# Tuning a minibinder against a DUF427 domain-containing protein

The target is a DUF427 domain-containing protein.

Target sequence: MNTRRIEPQPGQESVWDYPRPPRLEDSPKHLQIVFNGVTLADTHRAKRVLETSHPPVYYIPPEDIQMEYLVVVTANQGSFCEWKGRAIYYSVVVGEKQAVNAAWSYPNPTPTFAGIKDYLAFYAHLMDACYVDGEQVQPQPGNFYGGWITQDIVGPFKGGAGTWGW

Starting binder: GKSPRERAADELAYLIREFERYSRTDEGVEQARRYTRELRAALQSQGINAELMPAQELARVSKELLARLRR

Computed backbone of the complex, before any changes:
Amino acid sequence: MNTRRIEPQPGQESVWDYPRPPRLEDSPKHLQIVFNGVTLADTHRAKRVLETSHPPVYYIPPEDIQMEYLVVVTANQGSFCEWKGRAIYYSVVVGEKQAVNAAWSYPNPTPTFAGIKDYLAFYAHLMDACYVDGEQVQPQPGNFYGGWITQDIVGPFKGGAGTWGW
Amino acid sequence: GKSPRERAADELAYLIREFERYSRTDEGVEQARRYTRELRAALQSQGINAELMPAQELARVSKELLARLRR
Repeated sequence: MNTRRIEPQPGQESVWDYPRPPRLEDSPKHLQIVFNGVTLADTHRAKRVLETSHPPVYYIPPEDIQMEYLVVVTANQGSFCEWKGRAIYYSVVVGEKQAVNAAWSYPNPTPTFAGIKDYLAFYAHLMDACYVDGEQVQPQPGNFYGGWITQDIVGPFKGGAGTWGW
Repeated sequence: GKSPRERAADELAYLIREFERYSRTDEGVEQARRYTRELRAALQSQGINAELMPAQELARVSKELLARLRR
């Protein structure tokens, strides 16, 4: 995959330097999520998952999320990740606005990913805005993956046309 | 007897069914992980680079391949 890699500038990370199997790490960055006028999440205590070709996926402790706005989706089977286990999904509902299947968590993660048990990750394209250290996030291309792109993260990114198998 | 193409299609269909069956519960996670490895190997035997595919993509691509094998 080295032929896809773009050399990062100082202070940048290349997603092509991330490992597979993925790595879990703590993130001290300030994350905020806004939906229909509500600051849905505000944290300095997230974790992030780094995987080859993907922007980071941030996992936020529920203590830093306005969980009253999250509704567990019981009508679907969730999704399966061979590294993390089975995810369950949430819709976000604030007043009359809702984002269906907008977040997910792992209630019973595999041992390697125990550190994200019950933490929630969010699709940026389904929120009004997501921020990392005050920078507004660009969502990972496509509808399957929930990576958060900021200027310090260098692709090309999996998720768009022609990237299956990355 | 079945042609190699028909046999490959039948084996792929079996793997997809077992993967989806086991991936639906926490109790099935270990077996589902086994079937991701088998799906990956099956796709690679058909010339598809699946080494880095996550499980959700393996299932989708496997269903697309199955449809092609059964045309």

Every structure and outcome here is computed, so any statement about binding is a prediction and not a measurement.

## Across the binder's three helices

The first design puts Ser23Asp into the binder's first helix, and it ranks worse than the starting sequence. Neither version settles convincingly on the target, so there are no contacts to explain the loss. The starting sequence remains the template, meaning the best design so far and the base for the next mutation.

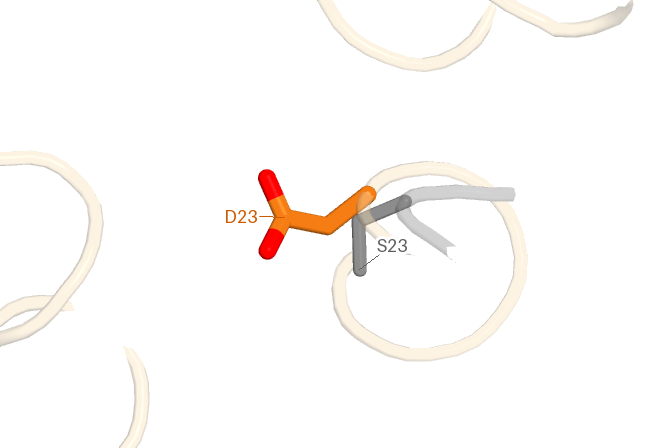
Ser23Asp, with the old binder laid onto the new pose, the old side chain in gray and the new in orange; target residues, blue in these close-ups, are too distant to appear here. The close-ups each come from a single predicted structure, whose polar contacts are dashed; the text follows the consensus of the predictions, so the two can differ.

Next comes Arg33Met + Arg60Pro, a large predicted gain that becomes the new template. The binder now has a well-defined place on the target. Its Met33, in the second helix, rests against target Glu82, while Pro60, in the third, makes no consistent contact. Removing the arginines changes the binder's charge, and proline may reshape the early part of the third helix, but this design cannot tell us which mutation matters.

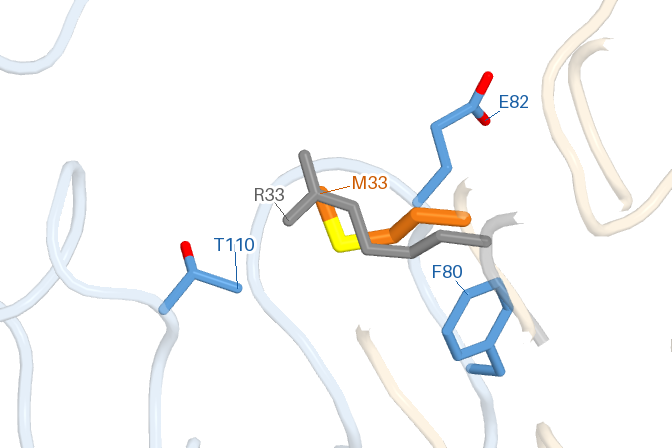
Arg33Met beside target Phe80, Glu82 and Thr110.

Phe19Val + Ala55Arg is predicted to be severely damaging. In the template, binder Phe19 in the first helix and Ala55 in the third both lie against target Phe80, and Ala55 also touches target Glu82 and hydrogen bonds to it through its own backbone. The variant no longer docks reliably. Valine may leave a gap beside the aromatic ring, or arginine may crowd a space that suits a methyl group.

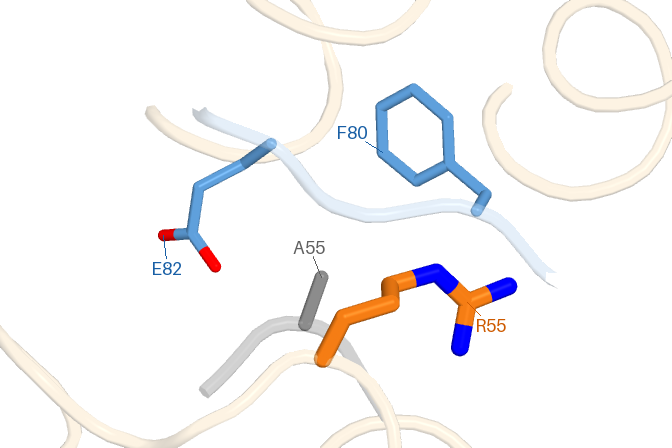
Ala55Arg, laid onto the template's pose, with target Phe80 and Glu82.

## The third helix and the loop before it

Val61Trp, in the binder's third helix, ranks worse. Valine and tryptophan both touch target Trp164, so the larger side chain finds no new partner. Aromatic rings can stack favorably, but here the extra bulk is probably awkward to accommodate.

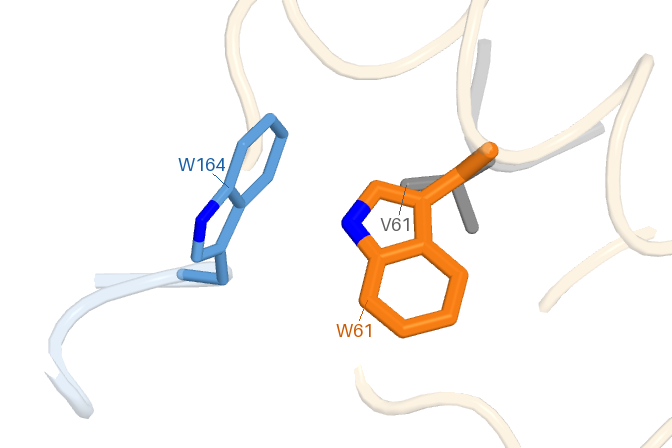
Val61Trp next to target Trp164.

In the loop just before that helix, Pro54Asp is predicted to be advantageous and joins the template. Proline simply leans on target Tyr145 and Lys158. Aspartate stays against Tyr145, hydrogen bonds to it and forms a salt bridge with Lys158. A carboxylate is a natural match for a neighboring hydroxyl and amine, which seems to outweigh some losses nearby: binder Ala55 stops nestling against target Glu82, and binder Glu57 gives up its own hydrogen bond to Tyr145.

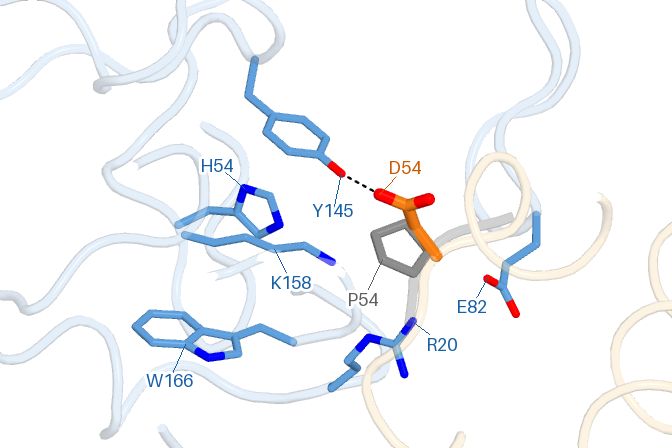
Pro54Asp among target residues including Arg20, Tyr145 and Lys158.

With Met33Leu + Glu57Phe, the design ranks far worse. Binder Met33 had touched target Glu82. Binder Glu57, in the third helix, had formed a salt bridge with target Lys158, lain against Trp164 and Gly165, and hydrogen bonded to the Gly165 backbone. The variant has no dependable placement. Phenylalanine can supply neither the charge nor the hydrogen bond, making it the likelier culprit, though the leucine may contribute.

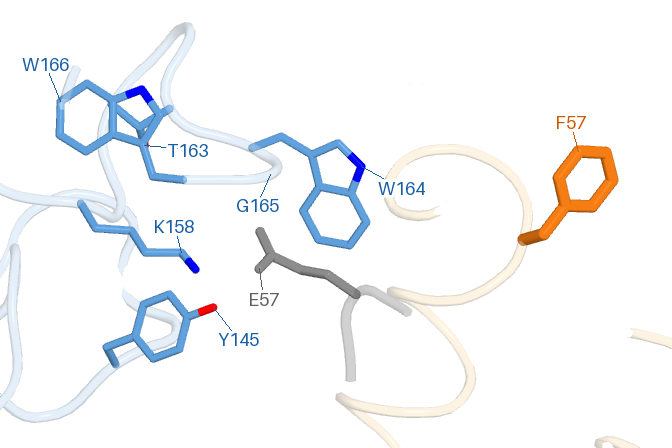
Glu57Phe, laid onto the template's pose, near target Lys158, Trp164 and Gly165.

Val61Thr brings a predicted gain and is carried forward. In the current template, valine only grazes target Trp164, whereas threonine hydrogen bonds to it. Farther away, binder Thr36 comes into contact with target Phe80, and binder Gln56 gains a hydrogen bond to that residue's backbone. Threonine is about the size of valine but carries a hydroxyl. Taken with the tryptophan result, this suggests that a small polar partner suits Trp164 better than added bulk at this position.

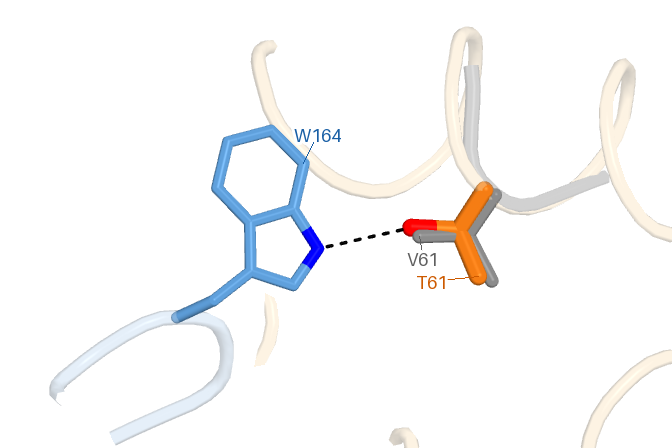
Val61Thr alongside target Trp164.

Back in the loop, Met53Leu produces a large predicted loss. Both residues touch target Gly165 and hydrogen bond to target Arg20 through their backbone. Elsewhere, binder Asp26 trades close contact with target Asn108 for a salt bridge with Arg86, binder Met33 reaches target Thr110, and the binder's Ala55 backbone bonds to target Glu82. These contacts do not explain the loss. One possibility is that branched leucine fits the loop less comfortably than flexible methionine.

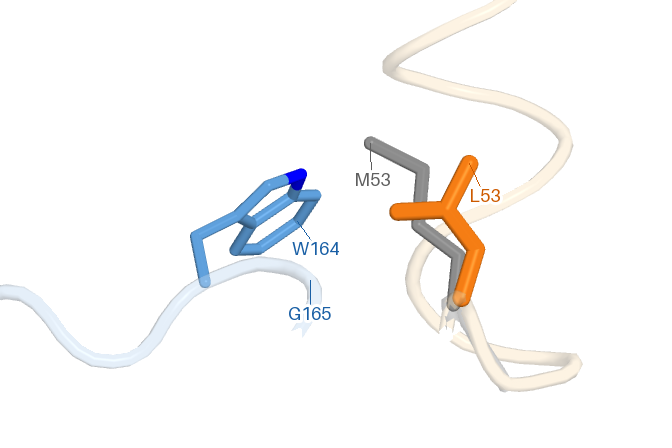
Met53Leu with target Trp164 and Gly165.

The pair Arg24Asp + Glu57Ser ranks far worse. Binder Arg24, in the first helix, had used its backbone to hydrogen bond to target Arg86, and binder Glu57 had engaged target Lys158, Trp164 and Gly165. Now the binder's position is uncertain. Aspartate could in principle keep a backbone bond, while short, neutral serine cannot replace a salt bridge. That points toward position 57, but the charge reversal at 24 cannot be ruled out.

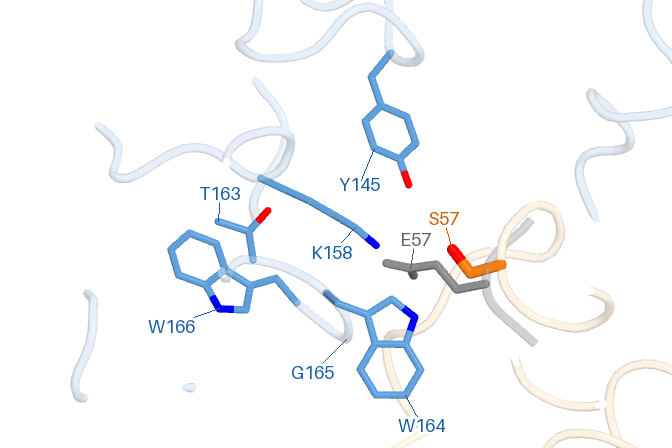
Glu57Ser near target Tyr145, Lys158, Trp164 and Gly165.

On its own, Glu57Asp is predicted to be highly damaging. Aspartate keeps the salt bridge with target Lys158 and the contact with Trp164, but loses the hydrogen bond to the Gly165 backbone. New contacts from binder Arg24 to target Gln77 and from binder Met33 to target Thr110 do not make up the difference. Charge alone appears insufficient here: glutamate's extra methylene probably lets it reach the lysine and the target backbone at once.

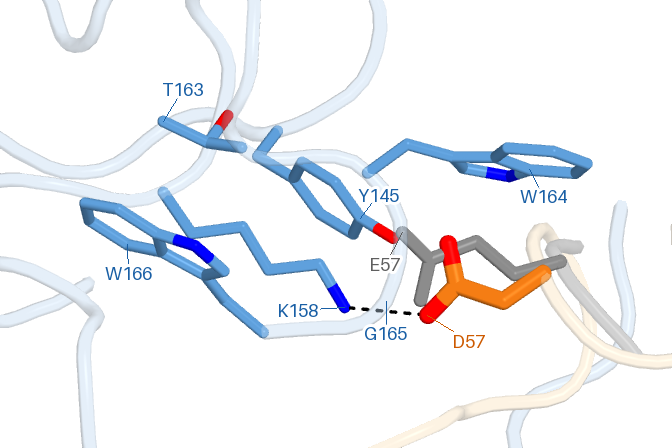
Glu57Asp with target Lys158 and the stretch from Thr163 to Trp166.

## The N-terminus and the first helix

Gly1Gln leaves the ranking about where it was. Neither residue keeps up any contact with the target from the binder's N-terminal tip, so the added side chain presumably has little to influence. The template keeps its glycine.

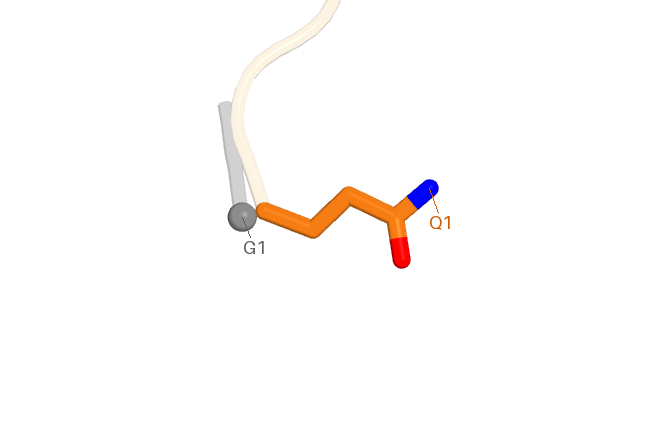
Gly1Gln, with no target residue near enough to be drawn.

Phe19Leu is predicted to be tolerated, with no gain that would change the template. Leucine takes over the contact with target Phe80, although binder Met33 and Thr36 lose theirs with that ring. A fairly large hydrophobic side chain thus seems sufficient at position 19, aromatic or not. Whether the smaller valine would do remains open, since it appears only together with Ala55Arg.

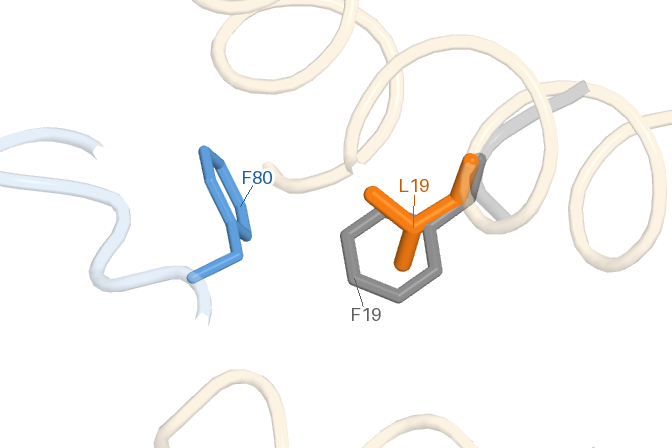
Phe19Leu beside target Phe80.

## The loop and its flanking helices

Leu52Glu, in the binder's loop, is a predicted loss. Leucine lies against target Trp166, and glutamate exchanges that contact for a salt bridge with target Arg20. Binder Ala55 gains contact and a backbone hydrogen bond with target Glu82, but binder Thr36 leaves target Phe80 and Glu82, and binder Ser23 loses its backbone bond to target Arg86. Covering the tryptophan may be worth more than an ion pair that has to compete with water.

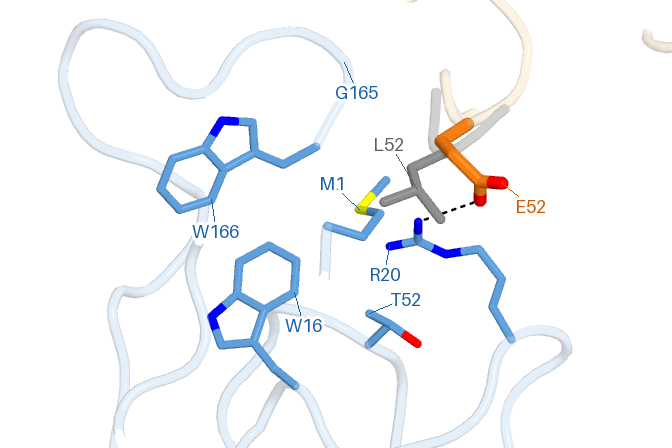
Leu52Glu among target residues including Trp16, Arg20 and Trp166.

Combining Arg40Lys + Asp54Glu gives a design that ranks far worse. In the second helix, binder Arg40 forms a salt bridge with target Glu82, despite sitting near the positive target Arg20; lysine holds no lasting contact. Glutamate at binder position 54 keeps the hydrogen bond to target Tyr145 and still touches Lys158, but its salt bridge moves to Arg20. It also hydrogen bonds to target His54 and approaches the like-charged target Glu51. Both mutations preserve charge yet alter the pairings, and either could account for the loss.

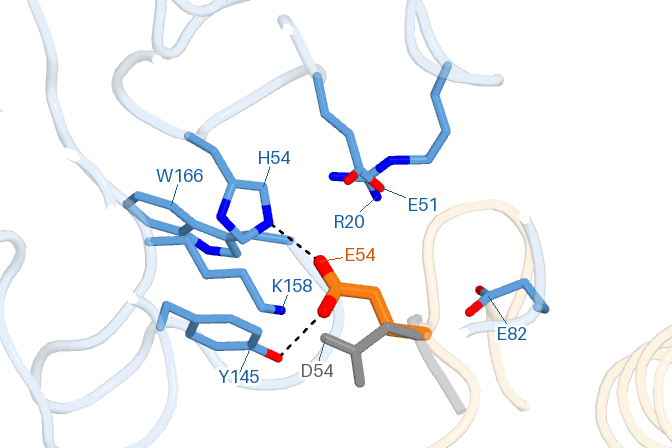
Asp54Glu surrounded by target Arg20, Glu51, His54, Tyr145 and Lys158.

Met33Arg + Pro60Arg restores the starting residues at both positions and is predicted to be neutral, so the template stands. Like methionine, binder Arg33 touches target Phe80 and Glu82, and it adds contact with Thr110 and a hydrogen bond to the Glu82 backbone. Binder Arg60 lies against target Trp164, as Pro60 does by this stage, while binder Asp54 loses its salt bridge to target Lys158. Undoing an earlier large gain therefore costs little, perhaps because Asp54 and Thr61 now help hold the binder in place.

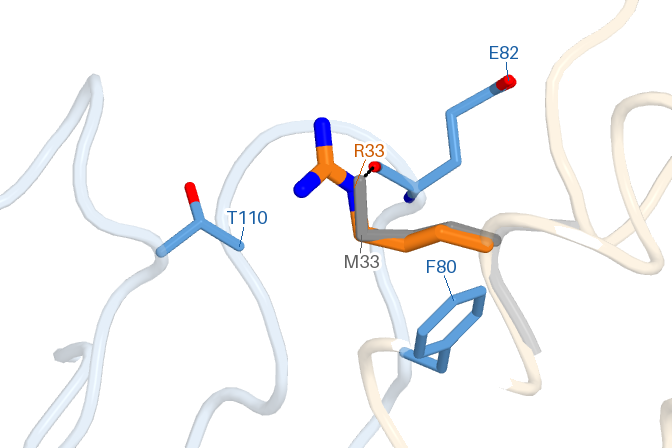
Met33Arg with target Phe80, Glu82 and Thr110.

A large predicted loss follows from Leu52Tyr + Asp54Trp. The template's Leu52 had met target Trp166, and its Asp54 had paired with target Tyr145 and Lys158, but the variant finds no convincing binding mode. Bulky rings may overfill this part of the interface, and tryptophan also removes the carboxylate. Their separate effects cannot be read from this design.

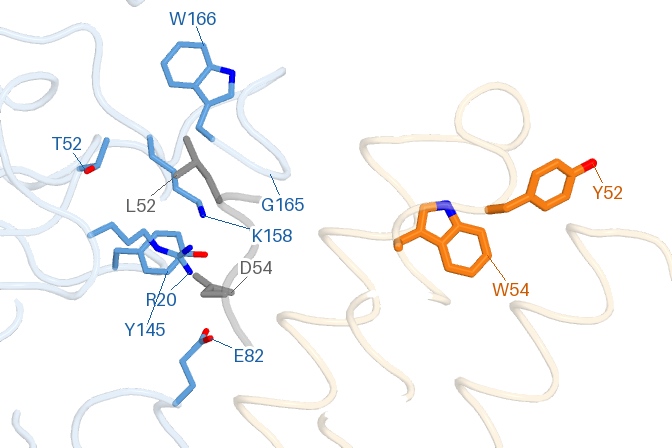
Leu52Tyr + Asp54Trp, laid onto the template's pose, near target Tyr145, Lys158 and Trp166.

Met53Arg ranks far worse than the template. Arginine preserves the backbone bond to target Arg20 and the contact with Gly165, and adds a backbone-to-backbone hydrogen bond with target Trp166. Other contacts appear too, but binder Asp54 loses its salt bridge, and binder Thr36 and Gln56 lose their respective contact and hydrogen bond with target Phe80. As with leucine, the local contacts give no clear explanation. Methionine may support a loop shape on which the wider interface depends.

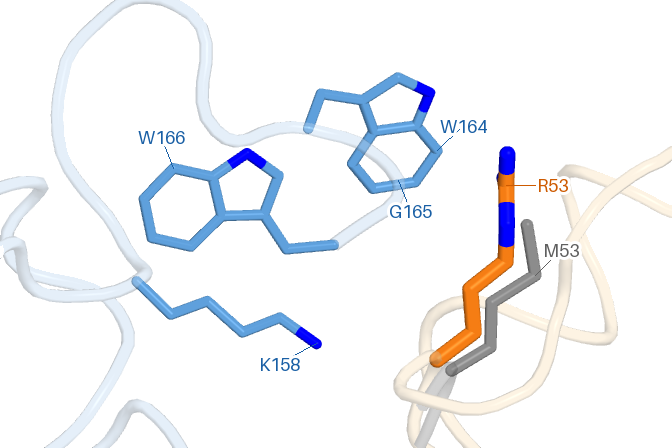
Met53Arg near target Lys158, Trp164, Gly165 and Trp166.

Taken alone, Met33Arg is predicted to be tolerated, ranking about level with the template, which keeps methionine. Arginine stays against target Glu82 and hydrogen bonds to its backbone, but no longer touches target Phe80. Both side chains are long and flexible, and the polar contact may roughly offset the lost nonpolar one.

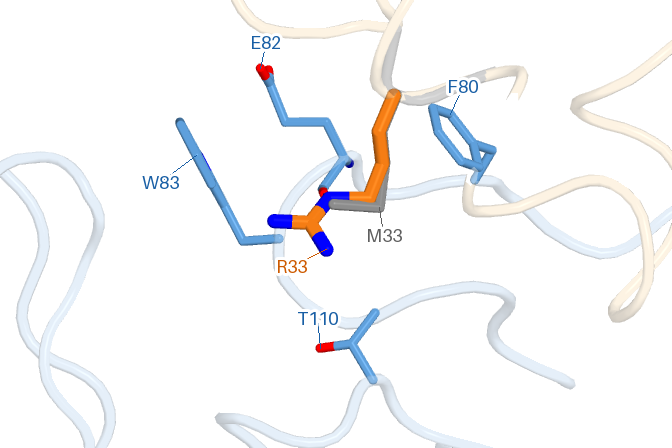
Met33Arg beside target Phe80, Glu82, Trp83 and Thr110.

Asp54Ile is predicted to be strongly damaging. Isoleucine can neither hydrogen bond to target Tyr145 through its side chain nor pair with the charge of Lys158, and the binder ceases to dock in a trustworthy way. Lost polarity is probably only part of the reason, because proline here allowed a defined complex. Isoleucine's branched shape may also fit poorly where the loop enters the third helix.

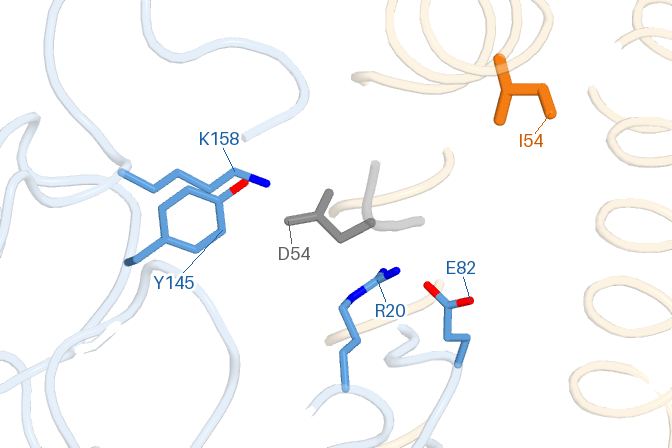
Asp54Ile, laid onto the template's pose, with target Arg20, Glu82, Tyr145 and Lys158.

## The interface as a whole

The best design carries Arg33Met + Pro54Asp + Arg60Pro + Val61Thr. It ranks far better than the starting binder, and its interface is predicted with confidence.

Final binder: GKSPRERAADELAYLIREFERYSRTDEGVEQAMRYTRELRAALQSQGINAELMDAQELAPTSKELLARLRR

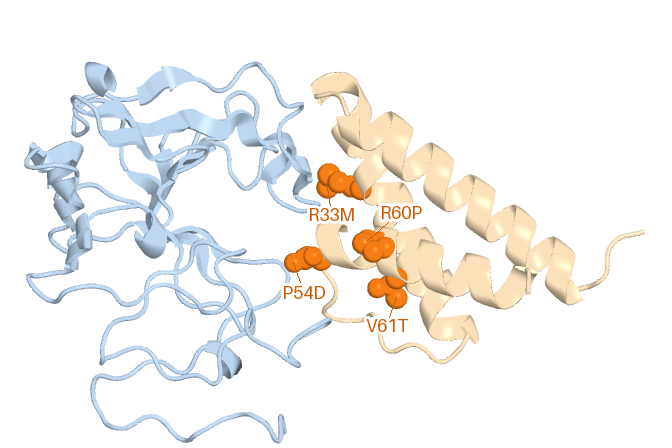
The final complex, with the target in pale blue, the binder in pale orange and the side chains that differ from the start as orange spheres.

The predictions favor a binder that surrounds target Phe80 with largely nonpolar surface, supplied here by Phe19, Ser23, Val29, Ala32, Met33, Thr36 and Ala55. There is some latitude, as leucine serves at position 19 and arginine at 33. Keeping the small Ala55, along with Arg40 for its salt bridge to target Glu82, is the cautious choice, although the evidence for each comes only from paired mutations.

The clearest predicted preferences lie in the binder's loop and third helix, facing target Arg20, Tyr145, Lys158 and Trp164 through Trp166. They favor hydrophobic leucine at 52 against Trp166, methionine at 53, and the short acid aspartate at 54 beside Tyr145 and Lys158. Position 57 does best with glutamate, long enough to reach both Lys158 and the Gly165 backbone, and position 61 with a small hydrogen-bonding threonine next to Trp164.

By the same predictions, the things to avoid are an acid at 52, bulky hydrophobic residues at 54 or 61, a shorter side chain at 57, and leucine or arginine at 53. In this region even conservative mutations can bring large predicted losses, so side-chain length and shape deserve as much attention as charge.